Tuning a minibinder against a PaeR7I family endonuclease

The starting design is a 70-residue minibinder that lays two helices against a PaeR7I family type II restriction endonuclease from Rhodanobacter.

Target: MLVVHEKRLLGVFEFKSQVGSFGNNFNNRSEEVIGSAADLWVAHHHGAYGGLPRSRSEVREYSSALLNPVIQSDPRPPFLAWLMLLEECDASMRSVRCDEPHFPVFEEFRDASYARRYQILCERLVERQLYSAAALELTPTGKDTHRALSKATSLRNMFSEFAGRILAAVQGA

Starting design: RRKRKRKRKKQKLRMKLIMLKFMVEFLEALLEPLSEVDDGSDSIIDFIKGLMKVFEKKAEKLEEEMKKLD

Predicted starting complex, target first:
Amino acid sequence: MLVVHEKRLLGVFEFKSQVGSFGNNFNNRSEEVIGSAADLWVAHHHGAYGGLPRSRSEVREYSSALLNPVIQSDPRPPFLAWLMLLEECDASMRSVRCDEPHFPVFEEFRDASYARRYQILCERLVERQLYSAAALELTPTGKDTHRALSKATSLRNMFSEFAGRILAAVQGA
Amino acid sequence: RRKRKRKRKKQKLRMKLIMLKFMVEFLEALLEPLSEVDDGSDSIIDFIKGLMKVFEKKAEKLEEEMKKLD
């Protein structure tokens, strides 16, 4: 989801969910989120957010007027957010052993539940500055409630930080 | 197998719907203190109201999709 204010890219939100089948999907999710962050950062550094598609034959003659038809380039990076919605059940909450002997396992993942592994992933995405905020929300099977495992990886924290970005963008306009 | 896949899809939609409703409620709660400030926060309020409408429309669509899975 792209959030635009006055033709400037303000935020990019990625929403993911997982119900059952937690093992194979965790590895795929981890690869996807890292690749998505890399693509967004490459696009940001090349000004791809607010321009016409670039031709290789036309790289040398740019007009600033041709780069601004819809979304303007902004030296400030957009607010990047990654939200994981995880089914809360025995399979997502119980300890899970790592059994990949040929690939070093991060010690914090060893015997961690899939819920804990997603929480660590969210923490690392922010610590490594790949995302502005990353959240994990657990929803018990068949219930209309949600909870976070910590304040730092909560949806509430993500939206509190985004609210600060909205205020800065509008006030600075 | 088909019943289990349908139950999982319905649960995914439920989880997304819960998230969208929380986001709308959060943004709505943000509007009250902003409305107490008379310094040009009208454009911020309008932006937040627009964002709430996007999330509300998405929630309505998800409710319709969940109904089709019954």

The binder's first helix makes most of the contacts. Its Arg8, Gln11 and Arg14 reach target loops, Met15 and Met19 lie on strands, and Phe22, Phe26 and Leu30 follow a target helix. The second helix adds Ile44, Phe47 and Phe55.

All structures and outcomes here are model predictions, not experimental results. Each trial makes substitutions in the working design, the best binder so far, and is compared with it.

1. Q: What happens to binding with Q11M/I44M? A: Predicted binding is roughly unchanged. Met11 gives up a hydrogen bond to the backbone of target Gly142 but touches target Glu87 and Thr141. Met44 keeps isoleucine's hydrophobic neighbors and adds target Ile166. The starting design stays.

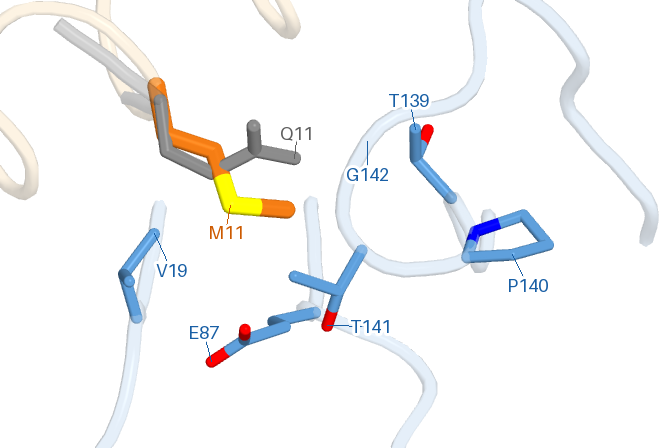
Q11M near target Val19, Glu87 and Gly142, with the old side chain gray, the new one orange and target residues blue. The close-ups each come from a single predicted structure, whose polar contacts are dashed; the text goes by what most predictions agree on, which may be fewer bonds.

2. Q: Is the R14Y/M15F version a better binder? A: No, it is predicted to be far poorer, with no reliable placement on the target. Tyrosine cannot replace Arg14's salt bridge to target Asp144, and a rigid ring may not fit where Met15 lay against target Leu85. Either could be responsible.

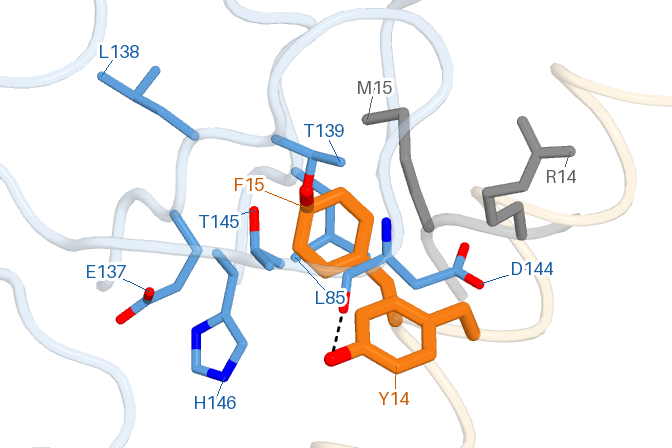
R14Y/M15F near target Leu85, Thr139 and Asp144.

3. Q: How would K12E/K16M change the interaction? A: It likely wouldn't, by prediction. Glu12 trades contact with target Val19 for a hydrogen bond to target Ser17, while Met16, like the lysine, only grazes target Leu85. Neither is kept.

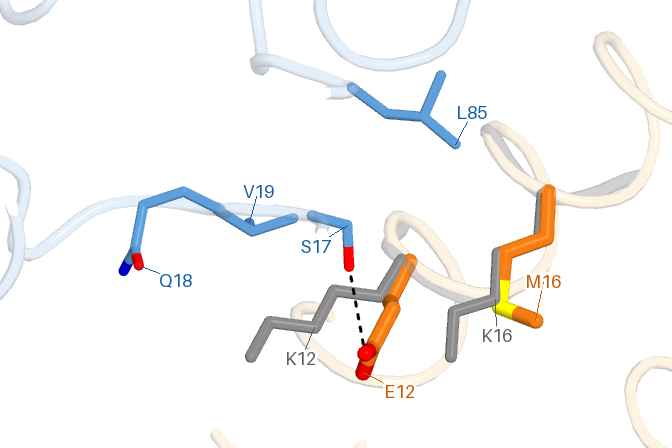
K12E/K16M near target Ser17, Val19 and Leu85.

4. Q: Is R14Q/I18L a help, a hindrance or neither? A: A large predicted hindrance. Neutral Gln14 loses the salt bridge and makes no lasting contact, and Leu18 loses target His146. Binder Arg8 and Lys12 also leave target Val19, suggesting that this end of the helix loosens.

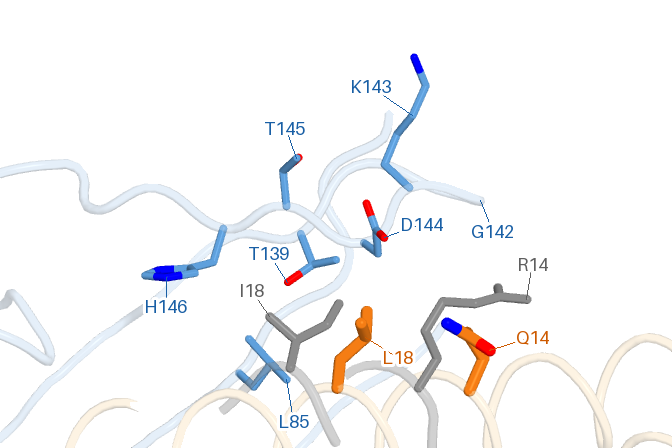
R14Q/I18L near target Gly142, Asp144 and His146.

5. Q: Is K16W/I18Y bad news for binding? A: Yes, predicted binding weakens. Trp16 settles against target Phe15 and Leu85 and hydrogen-bonds to target Ser17. Tyr18 hydrogen-bonds to target Asp144 but loses target His146. That loss may matter, though the added contacts leave the decline hard to explain.

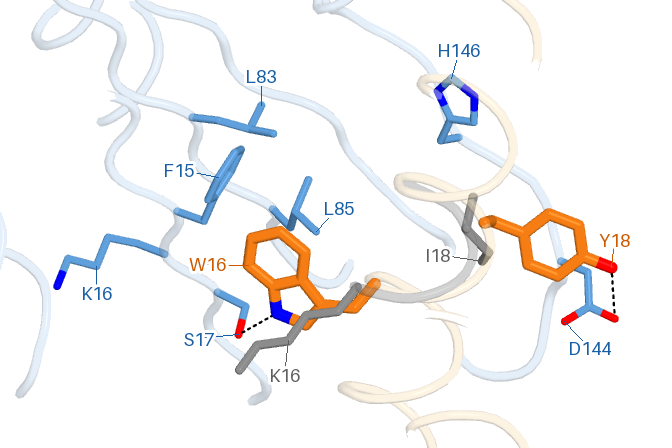
K16W/I18Y near target Phe15, Ser17, Asp144 and His146.

6. Q: Is binding preserved with R8L/Q11T? A: No, it is predicted to fall. Both shorter side chains still touch target Val19, but Arg8's hydrogen bond to target Ser21 and Gln11's to target Gly142 disappear. These loops may reward polar groups with enough reach.

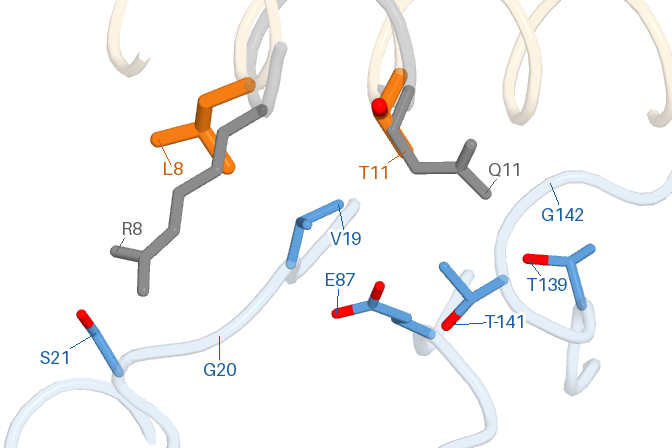
R8L/Q11T near target Val19, Ser21 and Gly142.

7. Q: What happens if we go with Q11E/L30F? A: Predicted binding improves. Phe30 keeps leucine's contact with target Ala163 and extends to target Leu167. Glu11 retains the Gly142 hydrogen bond but sits near the target's similarly charged Glu87, so the larger hydrophobic ring is the likelier, unproven, benefit. This becomes the working design.

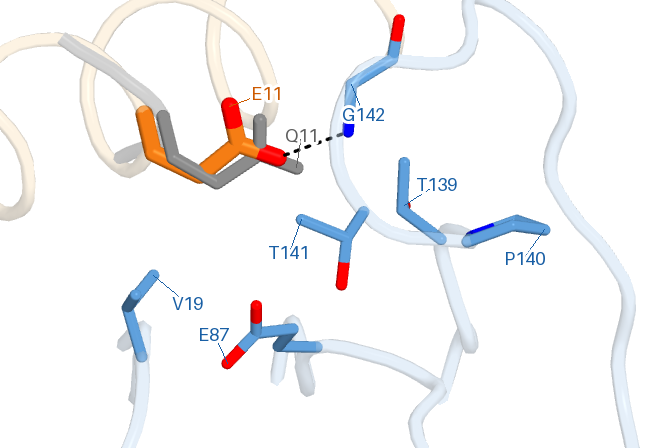
Q11E near target Val19, Glu87 and Gly142.

8. Q: Does I18S/S41T make a better binder? A: No, a poorer one in the model. Ser18 hydrogen-bonds to the backbone of target Asp144 but cannot reach target His146 as isoleucine did. In the binder's loop, Thr41 loses a faint contact with target Gln171. Lost bulk at position 18 is a plausible cause.

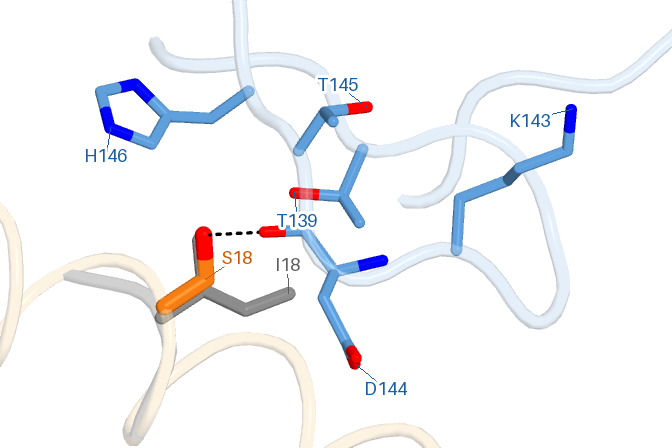
I18S near target Asp144 and His146.

9. Q: How would R14D/F30I change the interaction? A: It is predicted to weaken it greatly, leaving no trustworthy bound structure. Aspartate puts a negative charge where Arg14 paired with target Asp144, and isoleucine removes the ring that reached target Leu167. Both could hurt.

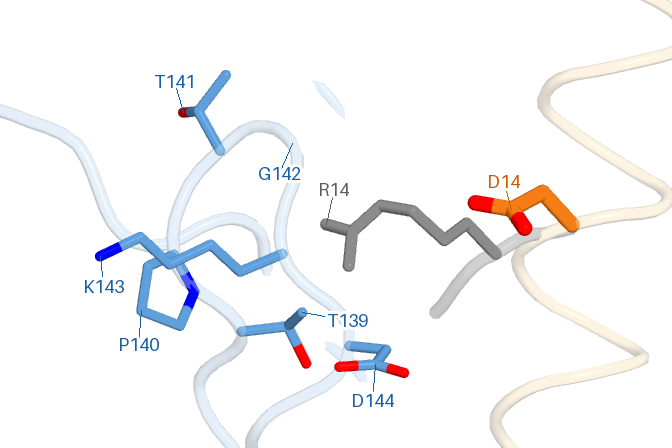
R14D near target Gly142, Lys143 and Asp144.

10. Q: What is the verdict on R14Q/M23F? A: A major predicted hindrance, and the model cannot place the binder with confidence. Glutamine removes the charge facing target Asp144. Phenylalanine may also crowd the space flexible Met23 occupied among target Phe15, Leu155 and Phe159.

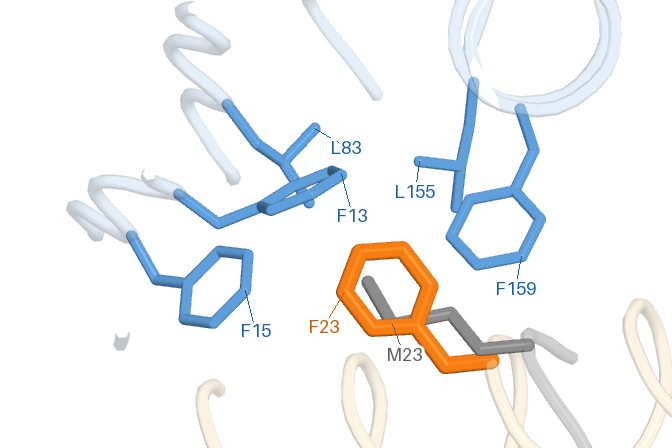
M23F near target Phe15, Leu155 and Phe159.

11. Q: Is M15Q/L27F bad news for binding? A: No, the prediction is good news. Gln15 stays against target Leu85 and Thr139 while hydrogen-bonding to Thr139 and to the backbones of target Gln18 and Leu85. Phe27 extends leucine's contact with target Phe159 to Phe162 and Ile166. An amide seems to suit the available backbone, and a ring the hydrophobic helix face, though their shares are unknown. Both enter the working design.

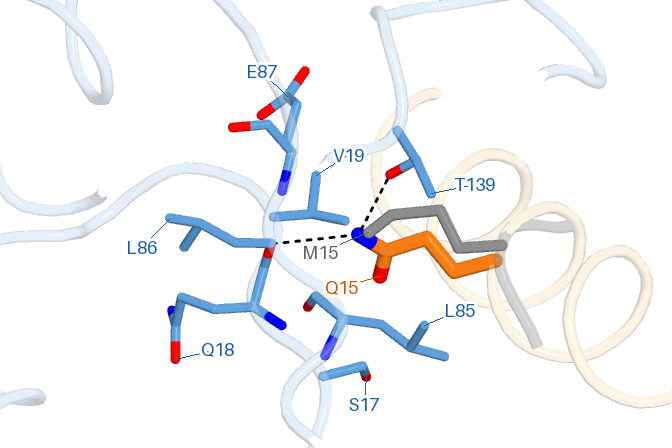
M15Q near target Gln18, Leu85 and Thr139.

12. Q: Is binding preserved with K12E/D39G? A: No, predicted binding drops. Position 12 still touches target Val19, loop position 39 stays clear of the target, and binder Leu51 loses target Val3. These contacts explain little, though glycine might make the loop too flexible.

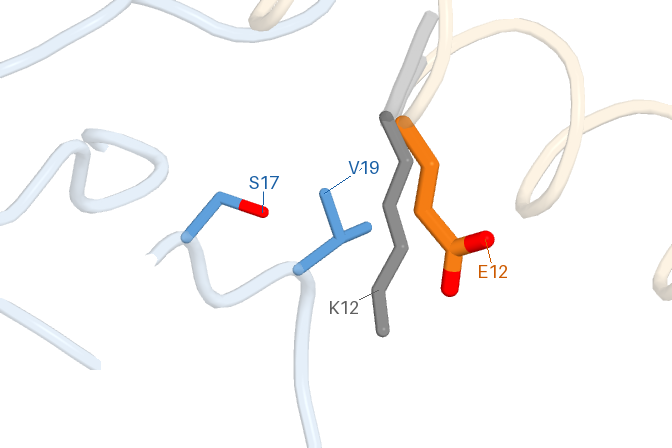
K12E near target Ser17 and Val19.

13. Q: What happens with I18S/K21R? A: Predicted binding gets weaker. Ser18 only brushes target Thr139, Asp144 and His146, which isoleucine rested against. Arg21 gains just a glancing contact with target Asp144. As in trial 8, serine looks too small.

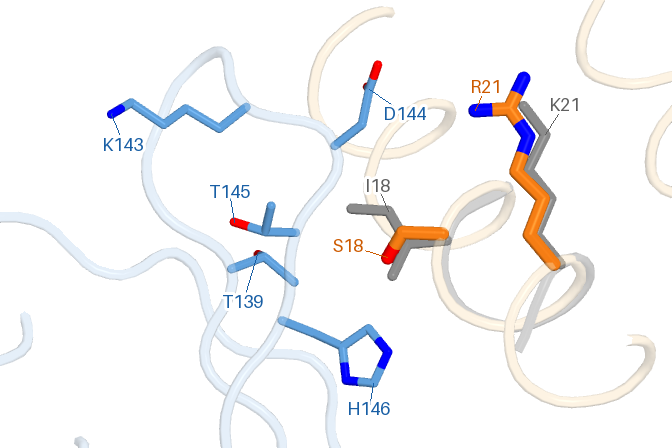
I18S/K21R near target Thr139, Asp144 and His146.

14. Q: Is the G40A/M66F version a better binder? A: No, the two are predicted to be on par. Neither loop position 40 nor position 66 in the second helix holds a contact with the target, before or after. The working design stands.

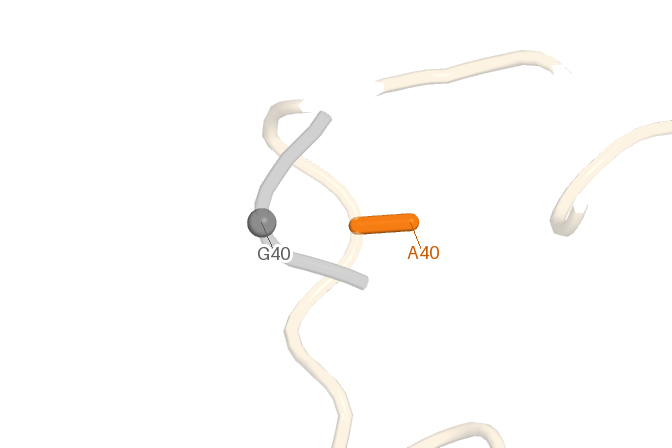
G40A, with no target residue close enough to draw.

15. Q: How would K12E/M19A change the interaction? A: Hardly at all, the model suggests. Glu12 still touches target Val19. Ala19 keeps target Leu85 but loses Phe15 and Leu83, while binder Met23 picks up target Phe15, perhaps compensating. The pair is not adopted.

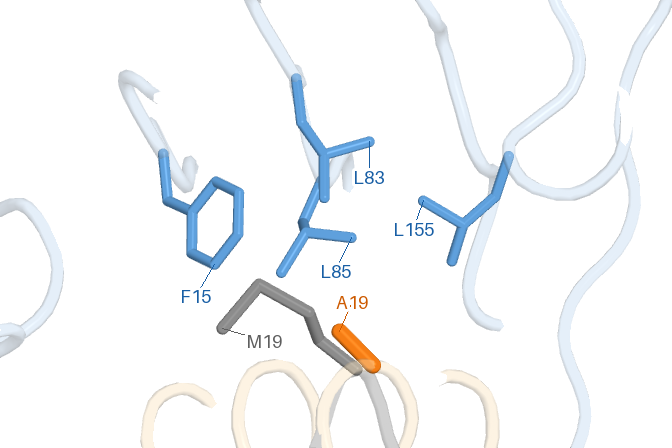
M19A near target Phe15, Leu83 and Leu85.

16. Q: Does R14D/F26Q help, hinder or neither? A: It hinders predicted binding severely. Asp14 loses the salt bridge and only skims target Lys143. Gln26 hydrogen-bonds to target Arg156 and keeps Phe159, but gives up the ring's contacts with target Ser160 and Ala163. Charge pairing and hydrophobic cover are lost together.

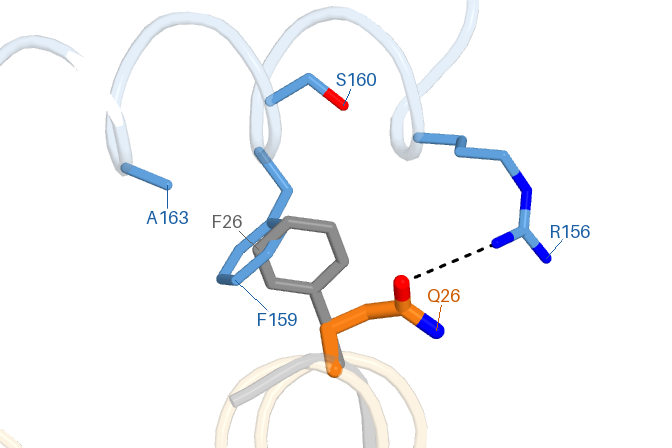
F26Q near target Arg156, Phe159, Ser160 and Ala163.

17. Q: Is E11S/K16R bad news for binding? A: It is neither good nor bad in the prediction. Ser11 loses the hydrogen bond to target Gly142 but also removes the charge near target Glu87, possibly an even trade. Arg16, like lysine, scarcely reaches target Leu85. Neither is retained.

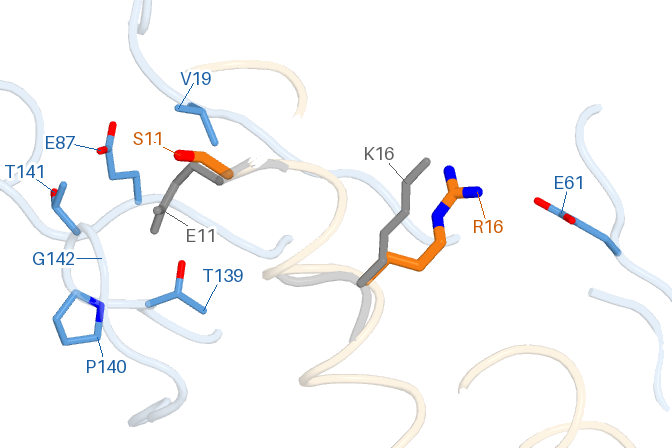
E11S/K16R near target Val19, Glu87 and Gly142.

18. Q: Is binding preserved with E11Q/M19L? A: Yes, predicted binding is essentially preserved. Gln11 keeps the hydrogen bond to target Gly142 without the charge, and Leu19 keeps methionine's neighbors while adding target Leu155. The tie hints that Phe30 drove trial 7's gain. The working design stays.

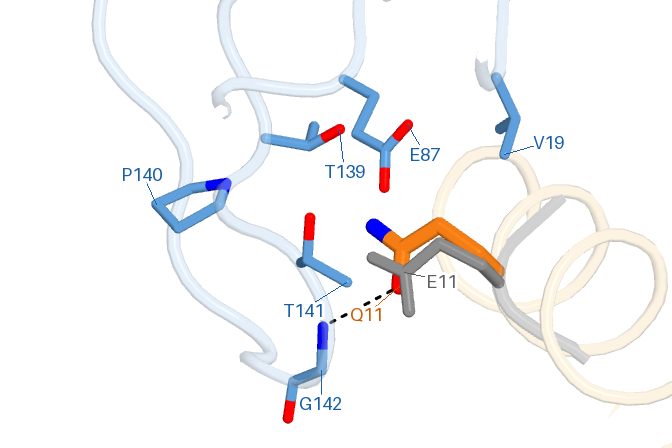
E11Q near target Val19, Thr141 and Gly142.

The best design overall comes from trial 11 and carries Q11E/M15Q/L27F/L30F. It is predicted to bind better than the start, with a confidently modelled interface.

Final design: RRKRKRKRKKEKLRQKLIMLKFMVEFFEAFLEPLSEVDDGSDSIIDFIKGLMKVFEKKAEKLEEEMKKLD

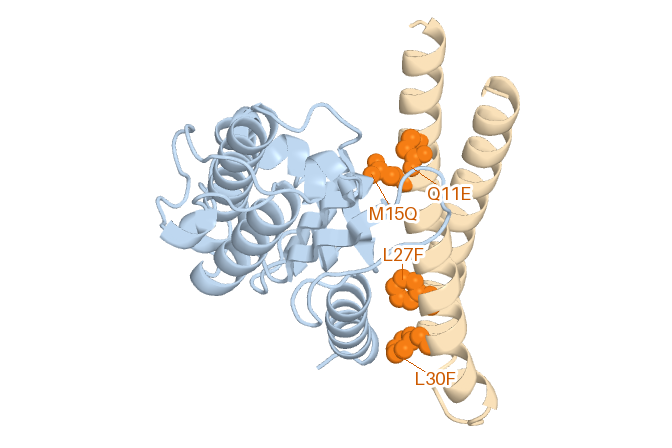
The final complex, with the target pale blue, the binder pale orange and side chains that differ from the start as orange spheres.

So what does this target want? The predictions favor broad hydrophobic cover of its helix from Leu155 to Val170. Binder Phe22, Phe26, Phe27 and Phe30 supply aromatic rings, supported by Met23, Ile44 and Phe47. Near the target's strands and loops, they favor well-placed polar groups: Gln15 for the backbone by target Leu85, Arg8 for target Ser21, and above all Arg14 for target Asp144. Binder position 18 appears to need isoleucine's hydrophobic shape against target His146. Positions 11, 12, 16 and 19 look more forgiving.

The predictions argue against removing Arg14's positive charge, which accompanies every large loss, and against serine, tyrosine or leucine at position 18. Glycine in the binder's loop at 39 also deserves caution. Because substitutions always come in pairs, these assignments remain inferences, and extra hydrogen bonds or contacts alone do not ensure better predicted binding.